# Reading a minibinder's interface with a Pseudomonas type III secretion protein

A tryptophan stands out on this target, a type III secretion protein from Pseudomonas: aromatic and small nonpolar side chains of the 65-residue starting minibinder gather around it. The site continues across a phenylalanine to a proline-rich loop.

Target: MNEALAWAQWWFSPWSQAHEEWDELSQCIGLDDLWRAQHSRASVALNIAPCLPLPPQSAVLQLALASAEQLQQMLALLGHICHRPVDGAVSDAQHLWCLRLSKAITLEALLPGDADPLHLLQAWVEPAVWQRLRLRFPPQRVRRLEYQQLALEDTRGRLDTLWKALVWRVISPNDEDFPSS

Starting binder: GKEELQEALVSFLRSELDLPGFEAADFTEEDAGDDDKVLYYFFSRYVAKSTEAELQEYYDWLMSQ

A model of the two together, with the target as the first chain:
């Protein structure tokens, strides 16, 4: 029940979790006294279509509400799974896990050339979810990714397996890879 | 029906946000500083615009939680 409320709160105000470089938000603040106009202008400026929240599968919900640190860890793992480690290093144990998953899913076949692994997130989630979720990433990276408009094969089964595994690995309690509090 | 689904969803959110008796039509600019009332307002508006199929899908998800 608390997750359903958090999902709705994020859905209608996704800029609350936005990467700091999204300058469109600072341009909307202080335009006039009417918050409805400011909210509407933010949605238009960020190209977010208004709609009722889509029912999320659990992995999508957990990813959207993940902390910045958890999301960064998911990106680092994703890079190693794709053999394109642009989002930082991982531990030796995490690296072995990434290699096993990469072989099991054959992820190299999903991405052409040197494409940004973040395309796999865009391909996995519904467009309305992506419109909001992309705000978590640097805007220049998002704009480059969206300009390419990669058409991945129908790979929902493999993407589902990939993202469920990533979310589980980072959010599940596992003392080996994460310090105990 | 559609109207029953609309009321069920709006009533659920009103209860979760502790906004007894609050309706979207009551929303004023003074309420804009209250994040719960803002959320309720937008949710109610889009519930009103949604198809019965969209409402049923969201309702079924809430009930499966």
């Amino acid at each position: 029940m608390n997750e359903a409320l958090a999902w709705a709160q994020w859905w209608f105000s996704p800029w609350s979790q936005a990467h700091e470089e999204w300058d469109e938000l600072s341009q909307c603040i202080g335009l006039d006294d009417l918050w409805r106009a400011q909210h509407s202008r933010a949605s238009v400026a960020l190209n977010i279509a208004p709609c009722l929240p889509l029912p999320p599968q659990s992995a999508v919900l957990q990813l959207a509400l993940a902390s910045a640190e958890q999301l960064q860890q998911m990106l680092a793992l994703l890079g190693h799974i794709c053999h394109r480690p642009v989002d930082g290093a991982v531990s030796d144990a995490q690296h072995l896990w990434c290699l096993r998953l990469s072989k099991a899913i054959t992820l190299e076949a999903l991405l052409p050339g040197d494409a940004d692994p973040l395309h796999l997130l865009q391909a996995w989630v519904e467009p309305a979810v992506w419109q909001r979720l992309r705000l978590r990433f640097p805007p220049q990276r998002v704009r480059r990714l969206e300009y390419q408009q990669l058409a991945l094969e129908d790979t929902r089964g493999r993407l589902d397996t990939l993202w469920k595994a990533l979310v589980w690995r980072v959010i599940s309690p596992n003392d080996e890879d994460f310090p105990s509090s | 029906g559609k109207e029953e689904l609309q009321e069920a969803l709006v009533s659920f959110l009103r209860s979760e946000l502790d906004l007894p008796g609050f309706e979207a039509a009551d929303f004023t600019e003074e309420d804009a500083g209250d994040d719960d009332k803002v959320l309720y307002y937008f949710f109610s508006r889009y519930v009103a615009k949604s198809t019965e199929a969209e409402l049923q899908e969201y309702y079924d998800w809430l009930m499966s939680q």

All structures and outcomes here are computed predictions, not experimental results. The tryptophan is target W35, the phenylalanine is target F12, and the loop spans P50 to P56. Edits are always in the binder, and each variant is compared with the parent, the best design so far.

## Helices 2 and 3 against the target's F12 and L52

L55Y replaces a helix 3 leucine that only grazes target L52. It is predicted to diminish binding. The variant cannot be placed reliably on the target, and so slight a contact does not explain why.

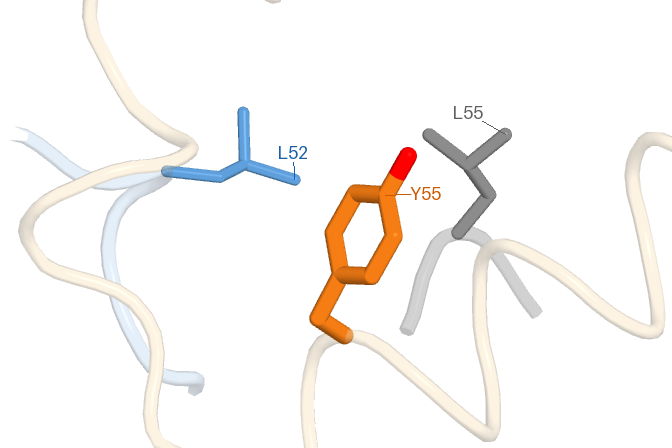
L55Y overlaid on the parent's pose near target L52, with the old side chain gray, the new one orange and target residues blue. In every panel, a dashed line is a polar contact in that particular model; a bond that most other predictions lack is treated as absent in the text.

D36E+L39K edits helix 2, where D36 brushes target Q9 and L39 nestles among target L5, A8, Q9 and F12. This variant is expected to be a weaker binder. No dependable complex emerges. A charge in that largely nonpolar patch is a plausible cause, though the edits are not separated.

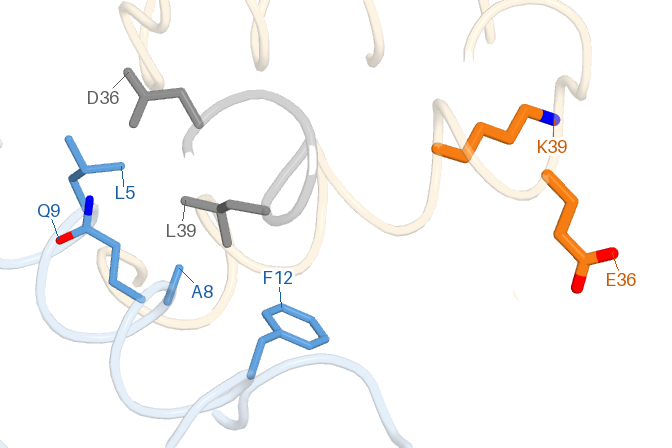
L39K and D36E overlaid on the parent's pose, with target L5, A8, Q9 and F12.

In F43D+E57P, the outgoing residues rest on target F12 and P55, respectively. The pair is predicted to diminish binding, and its placement is uncertain. Either edit could be responsible: aspartate suits an aromatic surface poorly, and proline can disrupt helix 3.

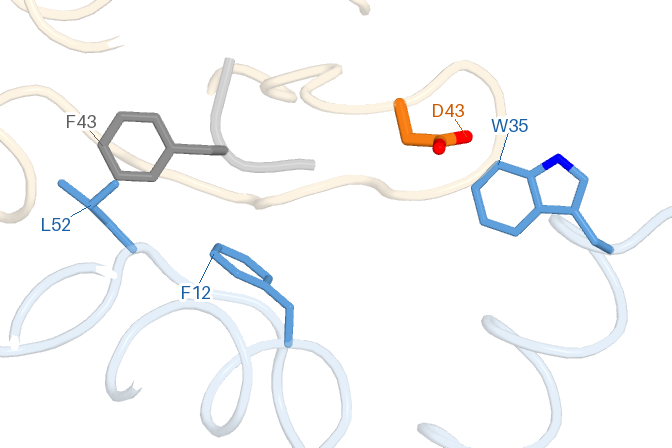
F43D overlaid on the parent's pose, with target F12, W35 and L52.

## The target's N-terminus and W35

E16K reverses the charge of a helix 1 residue just within reach of target M1. Predicted binding is about unchanged, so the parent stays. The lysine lies against M1 and binder Y58 picks up target L52, with no evident benefit.

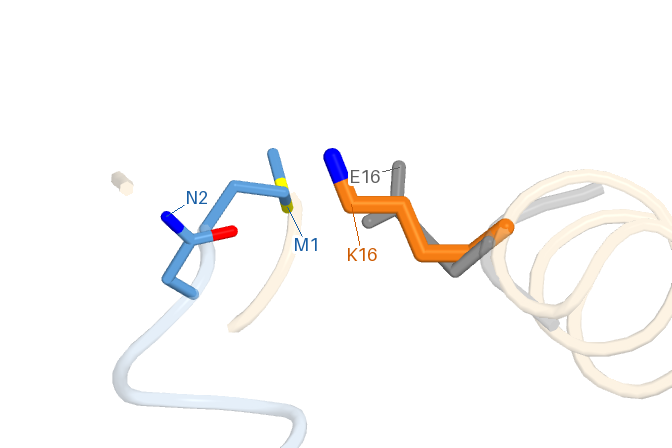
E16K beside target M1 and N2.

A32K+L55V changes a loop alanine lying on target W35 and the leucine near target L52. A weaker binder is expected. No trustworthy pose results; lysine may crowd the tryptophan, or valine may destabilize helix 3.

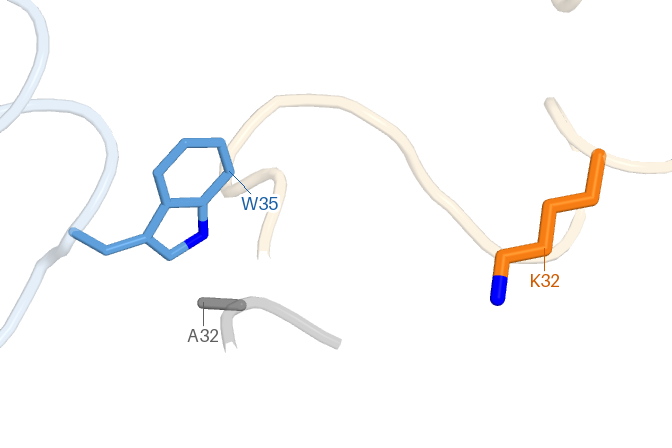
A32K overlaid on the parent's pose, next to target W35.

## Around the target's F12, H39 and C51

E29D+Y46N shortens two side chains. Loop residue E29 contacts target L34 and forms a salt bridge with R36, while Y46 on helix 2 covers target F12, P50 and L52. The combination is predicted to boost binding greatly and becomes the parent.

N46 stays on target F12 and hydrogen-bonds to the backbone of C51, while D29 only skims target L34, W35 and R36. Binder Y58 gains target L52, and binder W61 gains target W7. A smaller residue at 46 may let the helices settle closer, although neither edit is tested alone.

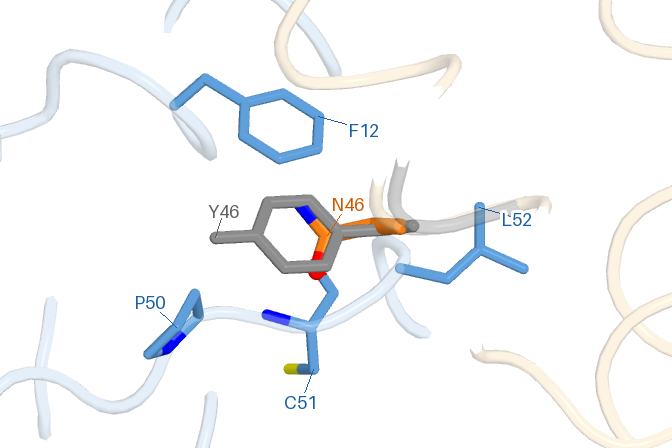
Y46N with target F12, P50, C51 and L52.

F42L removes a helix 2 ring set among target F12, W35 and H39. The result is expected to be a stronger binder, and the edit is carried forward. Leucine keeps those partners, while binder E16, F27 and D29 settle against target M1, R36 and L34, respectively. The ring was probably bulkier than this spot prefers.

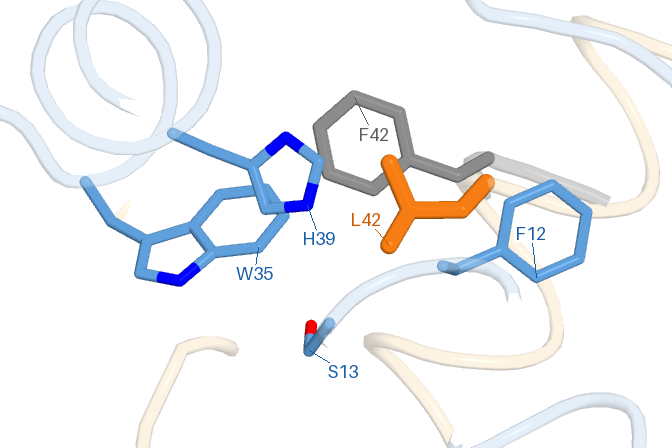
F42L among target F12, S13, W35 and H39.

L42K+E57R replaces that same leucine and the glutamate resting on target P55. Binding is predicted to hold roughly steady, and the parent is retained. K42 keeps the leucine's neighbors and hydrogen-bonds to target S13, H39 and the F12 backbone. However, R57 hardly reaches P55, binder E16 leaves target M1, and binder Y41 leaves target R36, so gains and losses may cancel.

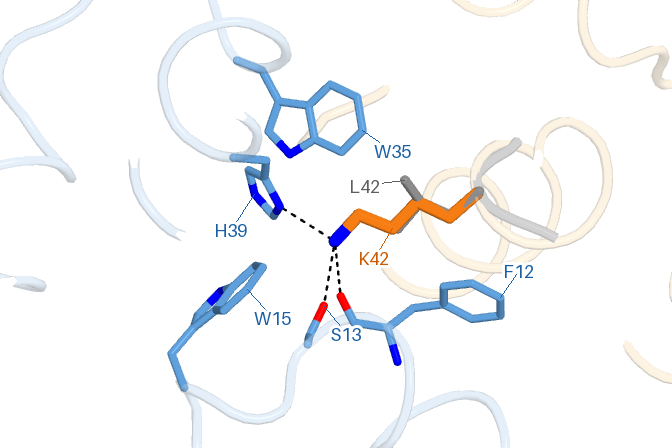
L42K with target F12, S13, W15, W35 and H39.

F43L+N46W swaps out the phenylalanine on target F12 and L52, plus the asparagine bonded to target C51. Together they are predicted to diminish binding sharply. L43 meets target A8, F12 and P53, while W46 takes up the former tyrosine's contacts without the backbone bond. Binder Y41 also loses target W35. This fits a penalty for large rings at 46, though F43L may contribute.

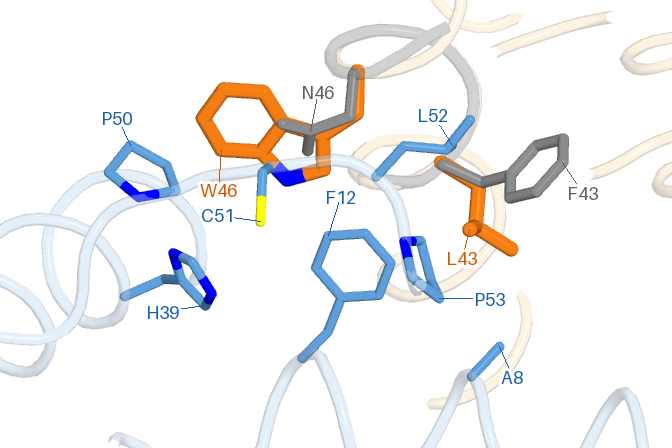
N46W and F43L with target A8, F12, H39 and P50 through P53.

## The proline-rich loop

S50F+W61F alters a loop serine at the fringe of target L52 and a helix 3 tryptophan lodged against target A4, W7, P55, P56 and L61. This is expected to be a much weaker binder. F50 reaches target P50, C51 and L52, but F61 loses target W7 and L61, and helix 1 lets go of target M1 and L5. Phenylalanine may be too small for the tryptophan's pocket, or F50 may displace the binder.

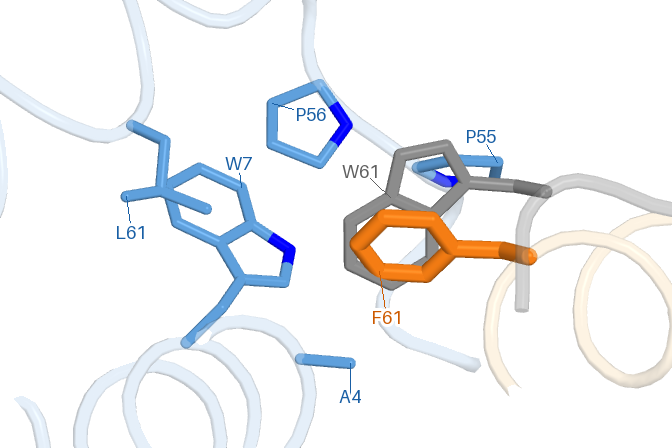
W61F with target A4, W7, P55, P56 and L61.

E16L+E54F replaces two glutamates, one against target M1 and the other, on helix 3, in glancing contact with target L52. The change is predicted to diminish binding severely. Without a reliable complex the cause is unclear, though trading surface charges for hydrophobic groups might favor competing arrangements.

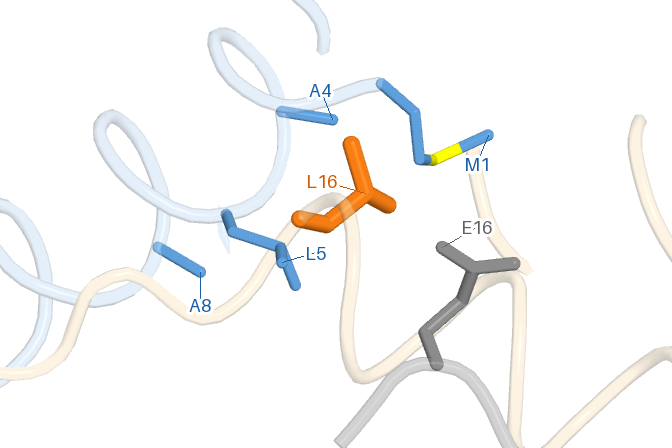
E16L overlaid on the parent's pose, with target M1, A4, L5 and A8.

L55H revisits the leucine that grazes target L52. A far weaker binder is expected, and its position on the target is unresolved. With tyrosine also unfavorable here, leucine may matter for supporting the binder's own fold.

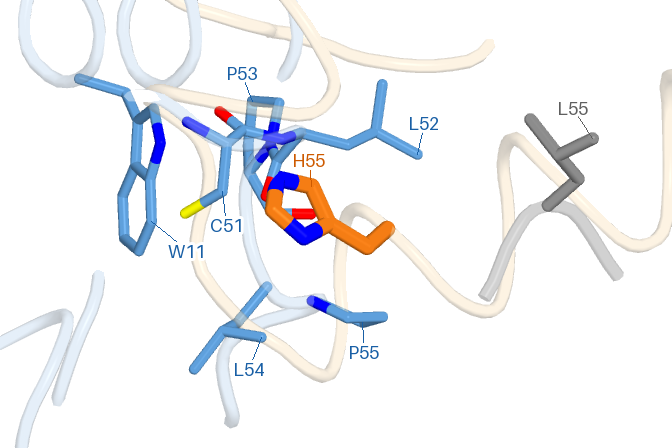
L55H overlaid on the parent's pose, with target W11 and C51 through P55.

V47F+K49M edits the end of helix 2, where the old residues lightly touch target L52 and P50, respectively. It is predicted to diminish binding greatly. F47 presses on target F12 and L52, M49 finds no lasting partner, and the binder shifts. Despite new contacts elsewhere, binder F27 and A32 come away from target R36 and W35, suggesting that added bulk disturbs the fit.

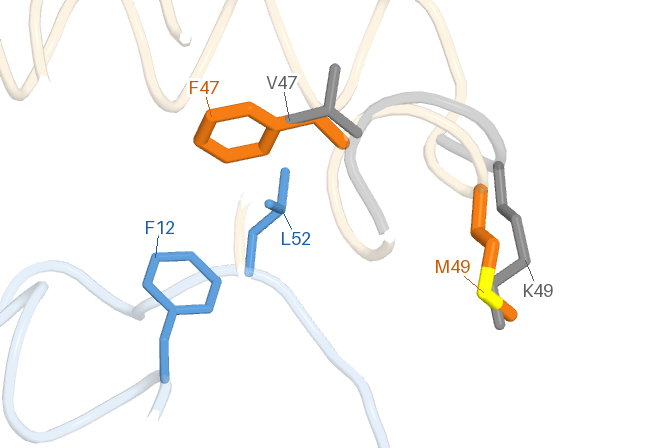
V47F and K49M near target F12 and L52, with the parent overlaid on the variant's pose.

## The W35 patch and the target's first helix

V38I enlarges a helix 2 valine that sits on target W35. Little change in binding is predicted, and the edit is not kept. Isoleucine touches the same ring, so the extra carbon apparently adds little.

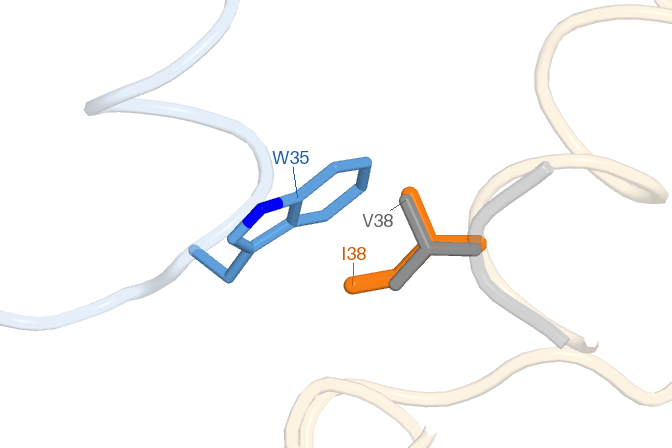
V38I against target W35.

L39W replaces the leucine now contacting target A8, Q9 and F12. The variant is expected to be a much weaker binder. Tryptophan retains these neighbors and adds target L5, and binder N46 gains target L52, so the contacts do not explain the loss. The ring may simply fit with strain.

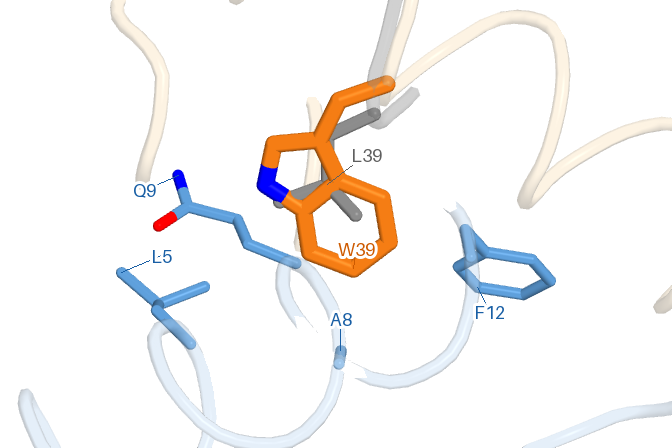
L39W with target L5, A8, Q9 and F12.

L17W+N46I changes the helix 1 leucine on target L5 and the asparagine on target F12 and C51. It is expected to bind about as well as the parent, which stays. W17 spreads over target A4, L5 and A8, while binder F12 and E16 lose target M1. I46 contacts target F12, P50, C51 and L52 without the hydrogen bond. Modest size may therefore matter more at 46 than that bond, unless W17 compensates.

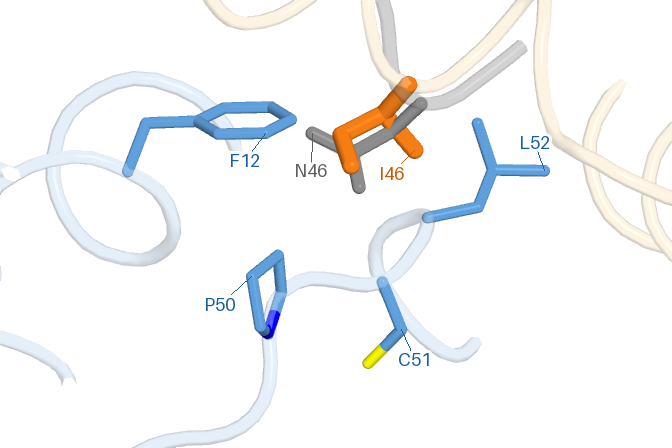
N46I with target F12, P50, C51 and L52.

F12Q+D29E edits the binder's own F12, which lies on target M1, and D29, which in this parent contacts target L34 and forms a salt bridge with R36. The pair is predicted to boost binding and is kept. Q12 scarcely meets M1, whereas the restored E29 holds the salt bridge, lies along target L34 and W35, and hydrogen-bonds to the backbone of W35 and R36. Glutamate's longer reach is a plausible reason, but F12Q may share the credit.

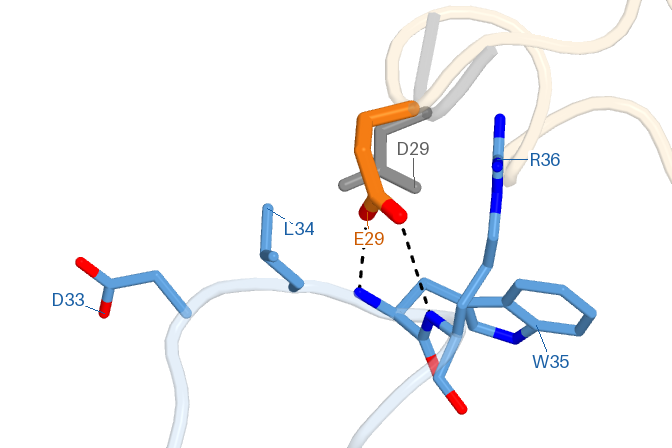
D29E with target D33, L34, W35 and R36.

## The whole interface

The best design overall is the start with F12Q+F42L+Y46N, and it is expected to be a far stronger binder.

Final binder: GKEELQEALVSQLRSELDLPGFEAADFTEEDAGDDDKVLYYLFSRNVAKSTEAELQEYYDWLMSQ

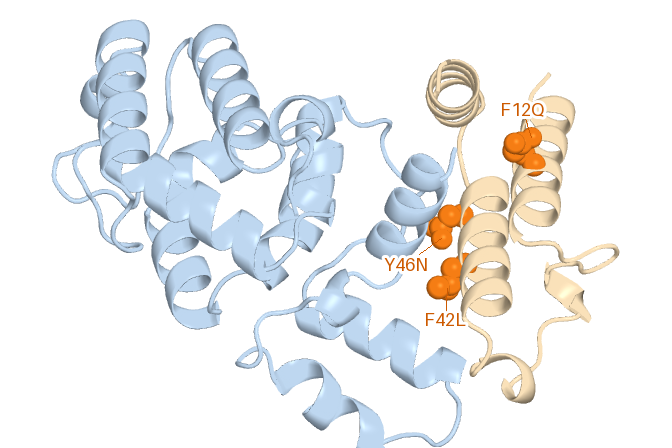
The final complex, with the target pale blue, the binder pale orange and side chains that differ from the start as orange spheres.

The predictions favor nonpolar cover for the target's aromatics: binder F27, A32, V38 and Y41 around target W35, and binder L39 and F43 on target F12. Between those target rings, binder position 42 does better with leucine than phenylalanine. Compact residues appear to suit 46, where asparagine can bond to the target C51 backbone. On the flanks, the best design uses glutamate at 29 to engage target R36 and tryptophan at 61 to span target W7 and the proline-rich loop.

The predictions argue against tryptophan at 39 and against replacing L55, despite its marginal contact. With less certainty, because the edits came in pairs, they also disfavor charges at 32, 39 and 43, large rings at 46 and 47, proline in helix 3, and a smaller ring at 61.